A phenylalanine on one helix of antitermination protein Q sits at the heart of the site covered by this 81-residue minibinder, where both of the binder's contacting helices reach it.

Target: MAEKLLEQPKQEWIENHLEKWGAWVFSGLDFESRMNMIAKLMLSADPDRIAVPEREMCGDELGLVISSVVGYCIKNPCPLDYKYLEAKYVYGRSVYAIAKYMWAKDKSISVNAWYKRVTQSLKSSEWIVAKFLDLALKNHKNADKLKKFAFSV

Starting binder: SNRELTPEEEALLQSMIEESVETIFEVHQFLMGRGETEKAESVAGFLTKEAAALIAGMSGVDVEEIKARMEARLQRLIAAA

Computed backbone of the complex, before any changes:
Amino acid sequence: MAEKLLEQPKQEWIENHLEKWGAWVFSGLDFESRMNMIAKLMLSADPDRIAVPEREMCGDELGLVISSVVGYCIKNPCPLDYKYLEAKYVYGRSVYAIAKYMWAKDKSISVNAWYKRVTQSLKSSEWIVAKFLDLALKNHKNADKLKKFAFSV
Amino acid sequence: SNRELTPEEEALLQSMIEESVETIFEVHQFLMGRGETEKAESVAGFLTKEAAALIAGMSGVDVEEIKARMEARLQRLIAAA
Repeated sequence: MAEKLLEQPKQEWIENHLEKWGAWVFSGLDFESRMNMIAKLMLSADPDRIAVPEREMCGDELGLVISSVVGYCIKNPCPLDYKYLEAKYVYGRSVYAIAKYMWAKDKSISVNAWYKRVTQSLKSSEWIVAKFLDLALKNHKNADKLKKFAFSV
Repeated sequence: SNRELTPEEEALLQSMIEESVETIFEVHQFLMGRGETEKAESVAGFLTKEAAALIAGMSGVDVEEIKARMEARLQRLIAAA
């Protein structure tokens, strides 16, 4: 049976969300409570820092939702699959760069075989995250309804 | 159960449980179709636990009750596949 893939508009949707999420993580916003103002200022004022174009980021609320989804869907059950996702979306590495890095660590298969392996892992991870991000966004809306009817803890 | 739900709240809760289980099942079947049997079982287990915790937190219903309802439904779908 052929591998199930997302329709092109949905694939673009998840890639866009993960790109914005990755920029948000890379900037340190997902660790805002643990990174104090002084540390943020020191990072931004580092004279050795090479200027790079700003990456478009998601907002904090969406970033936390995506982090949660990525965490329970990929990071926790499949840590190696998460490393590829992180390398691509948080650190901005190309699939080929990731494959070369993996090949440097394990030459038992070719760089091209690593490229295919990383590509397949990323496509699976993106599909899974897309499904659960949709669910998480629905559940966020439903949580508001439950709170309105009989919120009590 | 920590509190009684109105019929409307119970219907919403059941809907959330069913949608979560259907999504978990879809992911499970996707991984099984790729021949990743051990990963499919592990991911389904992690997803069920996390979804149950989320739904319990939103609803105020006991997490073990939510998890049991989800596991029962998920196993029926898997057995039928």

All structures and binding effects here come from computation, not measurement. Each variant is compared with the reference, meaning the best design so far. Positions always refer to the binder.

The first variant has E to V at position 19 and R to S at position 34, both in helix 1. The glutamate grazes target L135 and K138, while the arginine forms a salt bridge with target E3 and a hydrogen bond to S124. With these substitutions, the modelled complex seems more loosely bound, so the start remains the reference. Valine rests on L135, but serine finds no lasting partner. Lost polar contacts may contribute, though neither substitution is tested alone.

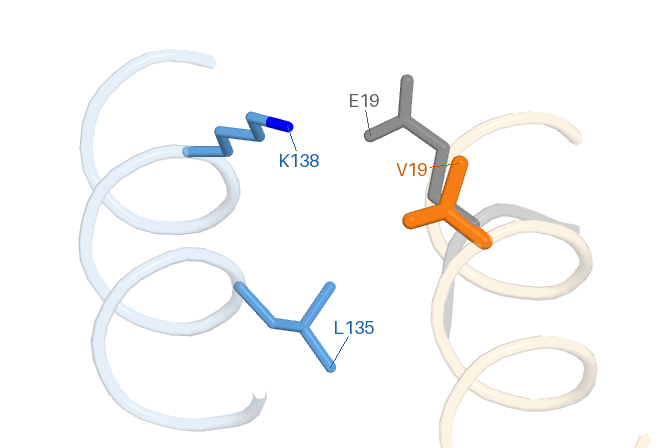
E to V at position 19, with the old side chain gray, the new one orange, and target L135 and K138 blue. Throughout, dashed lines are the polar contacts of just the one model drawn; a bond that most other predictions lack is treated as absent in the text.

In helix 2, take A to I at position 51 and L to Q at position 54. The alanine makes no stable contact, and the leucine only brushes target N139. Given this pair, the binder is predicted to bind far better, and both are carried forward. Isoleucine reaches target Y72 and the central F132, while glutamine lightly meets S68 and Y72. Filling space beside two aromatic rings with a larger hydrophobic group is a plausible reason, although the gain belongs to the pair.

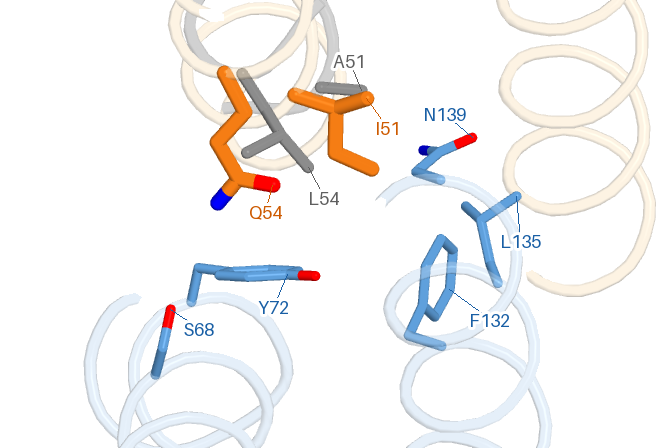
A to I at position 51 and L to Q at position 54, with target S68, Y72, F132, L135 and N139.

Next come T to M at position 23 in helix 1 and V to L at position 43 in helix 2. The threonine touches target K131 and F132, the valine P77. Predicted binding is tentatively unchanged, and the reference stands. Methionine keeps the same partners and leucine adds target C73, but small losses elsewhere may offset that.

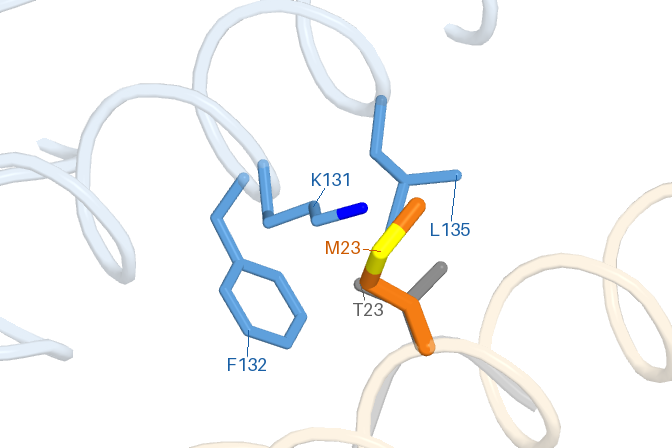
T to M at position 23, with target K131, F132 and L135.

Another variant combines R to F at position 34 with M to E at position 58, in helix 2. Here the arginine contacts target Q120 and hydrogen-bonds to S124, and the methionine lies against N139 and A143. In the prediction, this variant binds far less strongly than the reference and is dropped. Phenylalanine hardly reaches target E3, and glutamate keeps A143 but sits near D144. Repulsion between the two acidic side chains is a likely contributor.

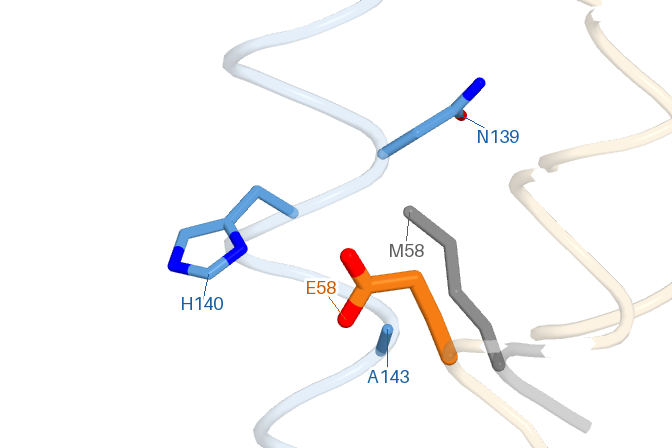
M to E at position 58, with target N139, H140 and A143.

Consider S to I at position 20 in helix 1 and F to L at position 46 in helix 2. The serine touches target L135 and hydrogen-bonds to N139, and the phenylalanine covers loop residues N76 and P77. With both substitutions, the computed complex seems more loosely bound, so neither stays. Isoleucine keeps L135 but cannot make the hydrogen bond, and leucine holds only P77. I suspect the lost bond, though the two effects are not separated.

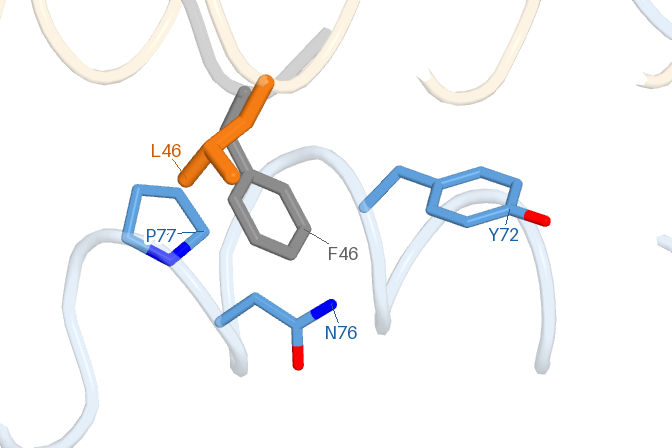
F to L at position 46, with target Y72, N76 and P77.

Now take F to H at position 30 in helix 1 and I to L at position 55 in helix 2. The phenylalanine contacts target L5, S124 and W127, while the isoleucine has no regular partner. With this pair, the binder is expected to bind better, and it becomes the reference. Histidine retains L5 and W127, and leucine just reaches target N139. These contacts do not really explain the gain.

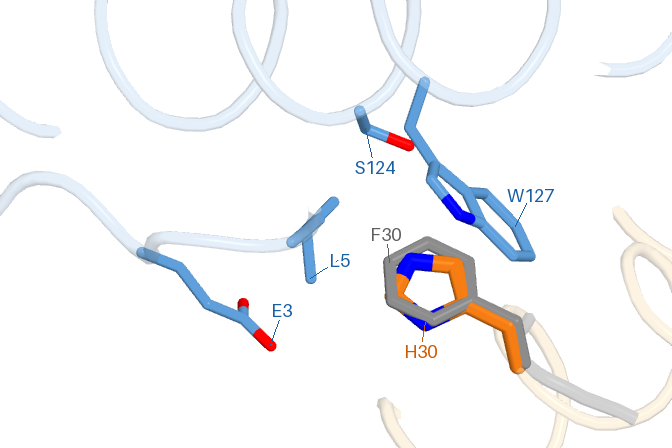
F to H at position 30, with target E3, L5, S124 and W127.

L to A at position 47 changes a helix 2 residue that sits against target Y72, C73 and F132. Predicted binding after this single substitution is tentatively improved, and the alanine is kept. It still touches both rings, while binder S20 regains its hydrogen bond to target N139 and binder T23 picks up target L135. The smaller side chain probably lets the helices settle more comfortably.

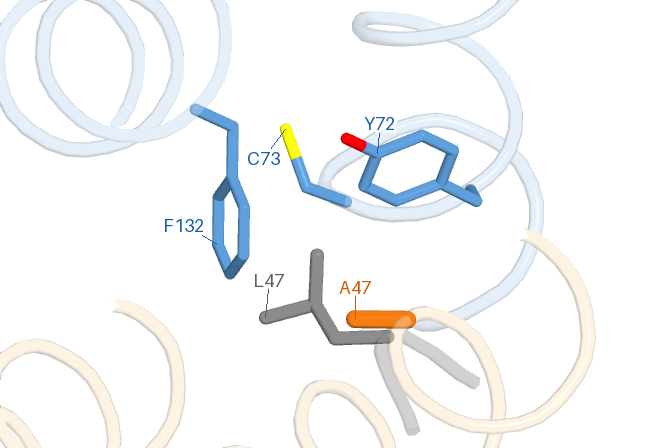
L to A at position 47, with target Y72, C73 and F132.

The next variant has E to Q at position 9 in helix 1 and S to H at position 42 in helix 2. The glutamate lies against target L146 and F149, the serine against P77. As modelled, it seems to bind about as strongly as the reference, which stays. Those contacts persist, and glutamine adds a hydrogen bond to the L146 backbone, perhaps worth little in competition with water.

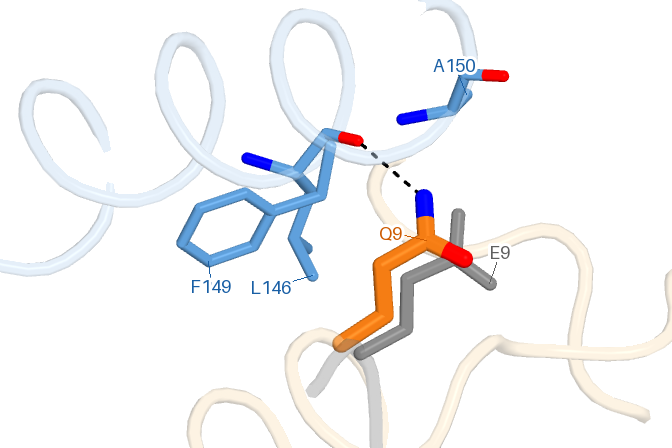
E to Q at position 9, with target L146, F149 and A150.

E to V at position 9 replaces that same glutamate beside target L146 and F149. With valine, the predicted complex seems just as tightly bound, so glutamate remains. Valine touches only F149, which binder E8 now also contacts. Charge at position 9 appears dispensable.

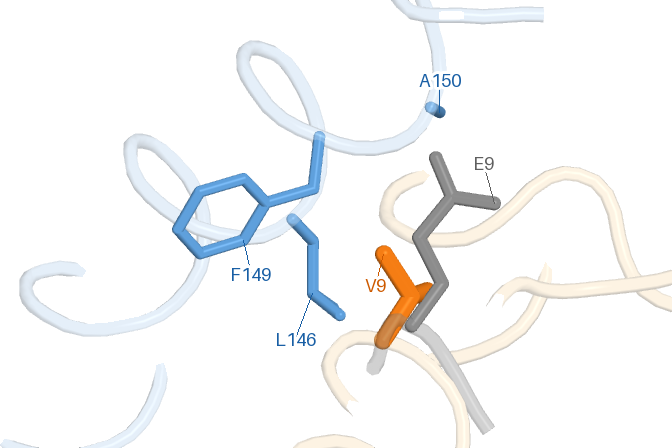
E to V at position 9, with target L146, F149 and A150.

Further along helix 1 are I to V at position 24 and E to M at position 26. The isoleucine touches target F132, and the glutamate lies along W127 and K131, forming a salt bridge with the lysine. Given these substitutions, the binder is predicted to bind no differently, and neither is adopted. The packing partners survive without the salt bridge, suggesting that nonpolar contact does much of the work here.

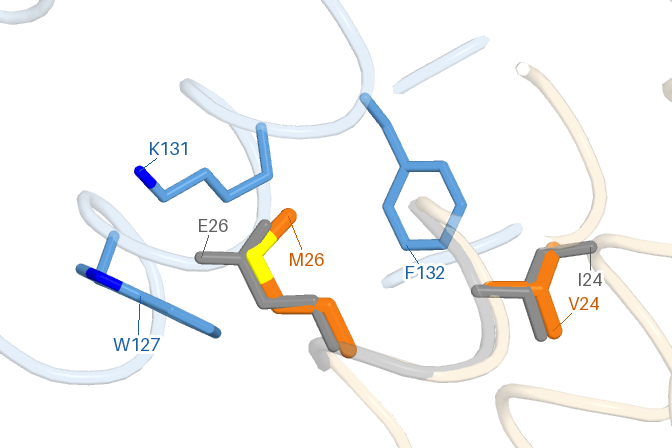
I to V at position 24 and E to M at position 26, with target W127, K131 and F132.

Then come L to Q at position 31 in helix 1 and A to L at position 47. The leucine rests on target I128, the alanine on Y72 and F132. Computed binding is tentatively reduced, so the reference holds. Glutamine scarcely meets I128, and the restored leucine regains target C73 while binder S20 loses its hydrogen bond. This fits the earlier preference for alanine at 47, leaving the cost of glutamine uncertain.

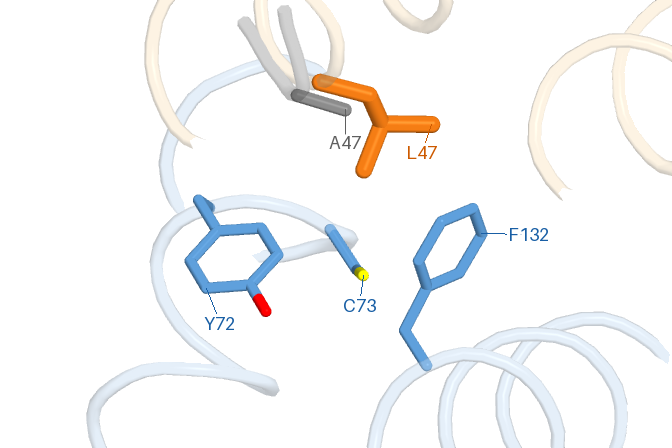
A to L at position 47, with target Y72, C73 and F132.

F to Y at position 46 alters a ring that now contacts target Y72, N76 and P77. The variant is predicted to bind about as strongly as the reference and is not retained. Tyrosine touches the same residues, and its hydroxyl apparently adds little.

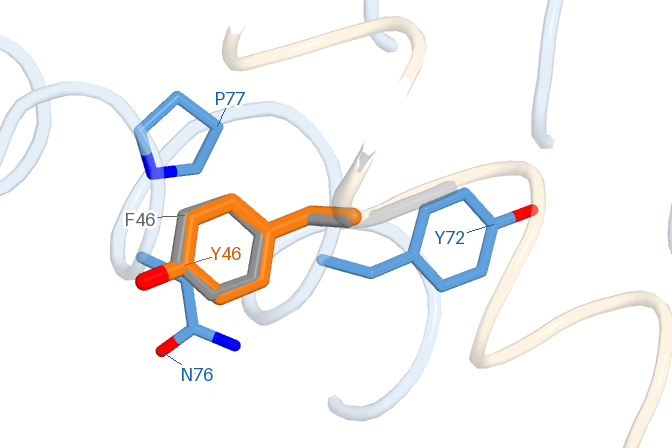
F to Y at position 46, with target Y72, N76 and P77.

Another pairing is E to D at position 9 and M to I at position 58. The glutamate meets target L146 and F149, and the methionine meets N139, H140 and A143. With these, the modelled complex seems just as tightly bound, leaving the reference in place. Aspartate keeps both partners, while isoleucine sits on A143 and L146. Position 58 seems able to trade one nonpolar fit for another.

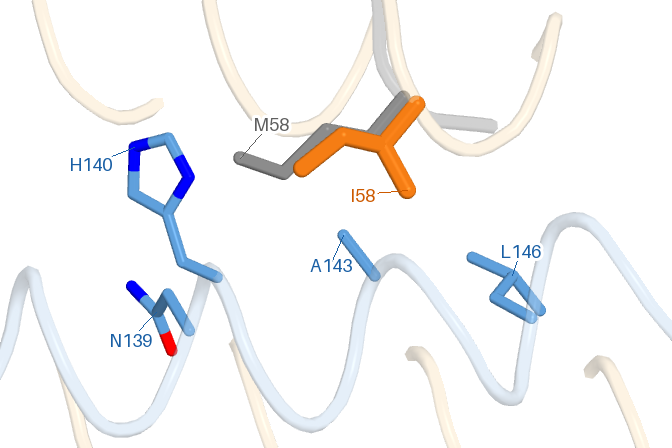
M to I at position 58, with target N139, H140, A143 and L146.

Take H to Y at position 30 with R to L at position 34. In the reference, the histidine touches target K4 and W127, and the arginine pairs with E3. Given both, the binder is expected to bind no differently, so neither is kept. Tyrosine contacts target S124, W127 and I128 and hydrogen-bonds to S124, which leucine only skims. Either those contacts compensate for the lost salt bridge, or the bridge matters little.

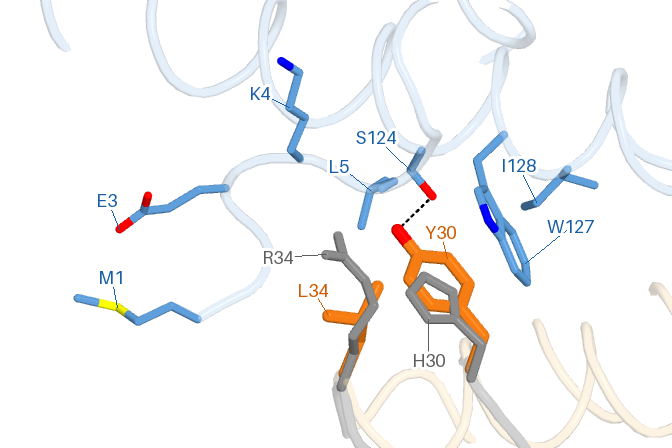
H to Y at position 30 and R to L at position 34, with target residues including E3, K4, S124, W127 and I128.

R to L at position 34 also comes with M to I at position 32, a helix 1 residue with no persistent target contact. The arginine's partner is again target E3. Predicted binding is tentatively unchanged, and the reference stays. Isoleucine remains off the interface, and leucine leans on E3. The salt bridge therefore looks replaceable, and its loss alone is a poor explanation for the earlier serine and phenylalanine variants.

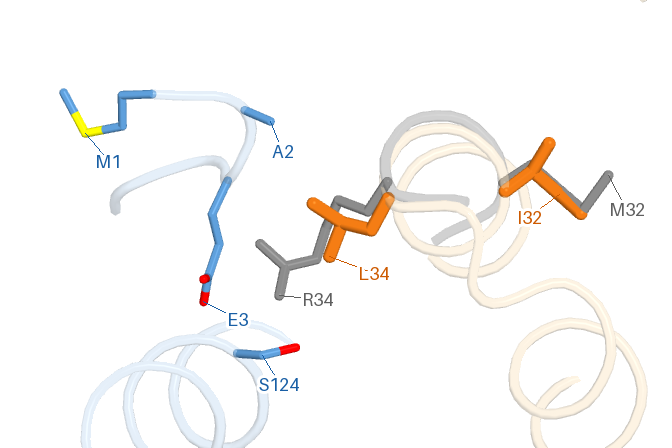
R to L at position 34 and M to I at position 32, with target M1, A2, E3 and S124.

H to I at position 30 replaces the ring beside target K4 and W127. This variant seems, by computation, to bind about as strongly as the reference, so histidine stays. Isoleucine keeps W127, and binder R34 gains a hydrogen bond to target S124. A ring is apparently optional here.

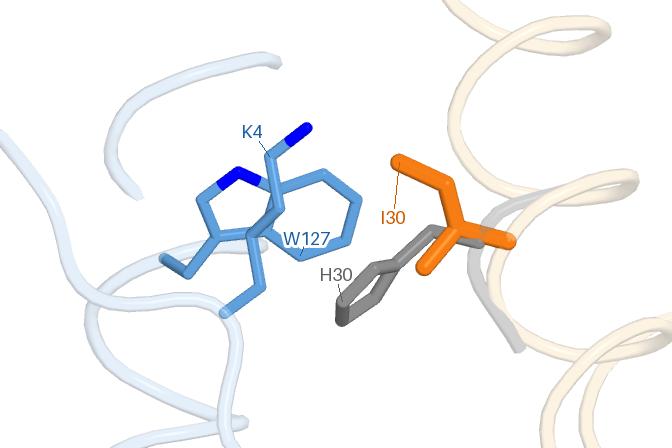
H to I at position 30, with target K4 and W127.

Now combine H to Y at position 30 with R to K at position 34, where the old residues meet target K4 and W127, and E3, respectively. The predicted complex seems just as tightly bound, and the reference is unchanged. Tyrosine again lies against target S124, W127 and I128, and both new side chains hydrogen-bond to S124. This end of the site seems to accept several arrangements.

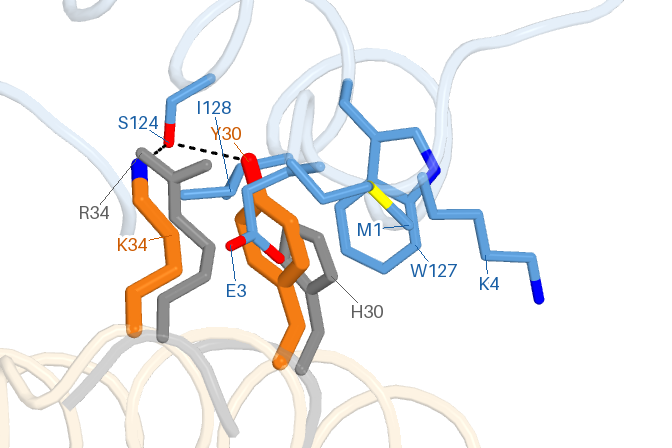
H to Y at position 30 and R to K at position 34, with target residues including E3, K4, S124, W127 and I128.

E to W at position 8 in helix 1 and L to F at position 55 change residues that only graze target F149 and N139, respectively. Given these rings, the binder is predicted to bind no differently, and neither is carried forward. Each makes fuller contact with its partner, but binder I51 loses target F132 and binder M58 loses N139, so the changes may cancel.

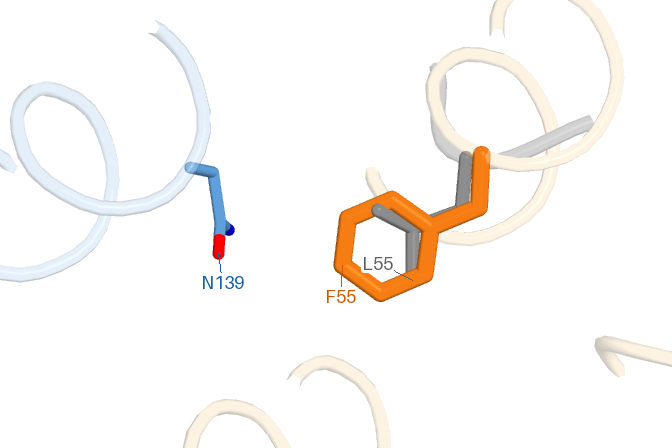
L to F at position 55, with target N139.

Consider G to V at position 33 in helix 1 and F to S at position 46. The glycine brushes target M1, and the phenylalanine covers Y72, N76 and P77. Computed binding is tentatively unchanged, so the reference stands. Valine has no stable contact, while serine keeps P77 and hydrogen-bonds to the Y72 backbone. That bond may stand in for the ring's packing, an option the earlier leucine lacks.

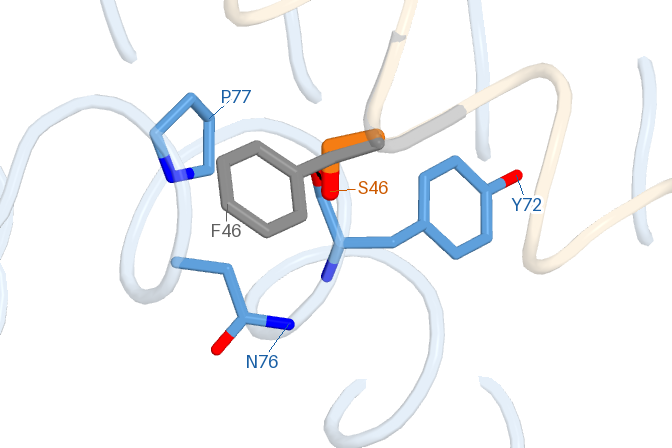
F to S at position 46, with target Y72, N76 and P77.

The best design overall carries F to H at position 30, L to A at position 47, A to I at position 51, L to Q at position 54 and I to L at position 55. It is predicted to bind far better than the start, with a confidently modelled interface.

Final binder: SNRELTPEEEALLQSMIEESVETIFEVHQHLMGRGETEKAESVAGFATKEIAAQLAGMSGVDVEEIKARMEARLQRLIAAA

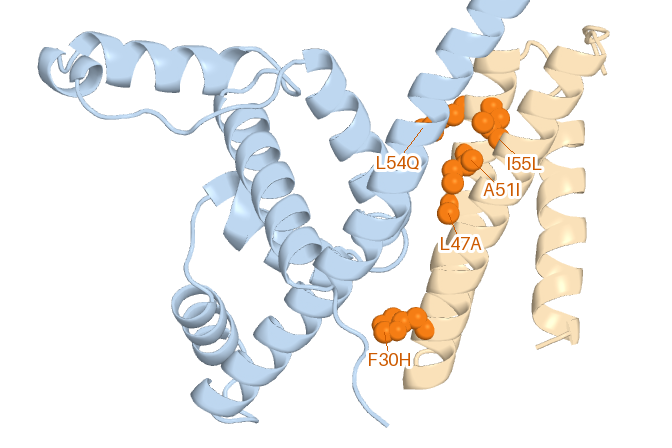
The final complex, with the target pale blue, the binder pale orange, and side chains that differ from the start as orange spheres.

For this target, the predictions favor a well-fitted hydrophobic surface over its Y72 and F132. That means a small alanine at position 47 beside a larger isoleucine at 51, the latter introduced with a glutamine at 54 that ends up hydrogen-bonding to target S68. Binder T23, I24, V27 and V43 complete the surroundings of F132, and binder L31 covers target I128. The predictions also favor keeping a small hydrogen-bonding residue at position 20, facing target N139, and a nonpolar one at 58.

Positions 9 and 30 accept varied chemistry, and the salt bridges from 26 and 34 appear optional. The clearest thing to avoid is leucine's bulk at 47. On the weaker evidence of paired substitutions, the predictions also disfavor a negative charge at 58 near target D144, and a bulky nonpolar residue at 20.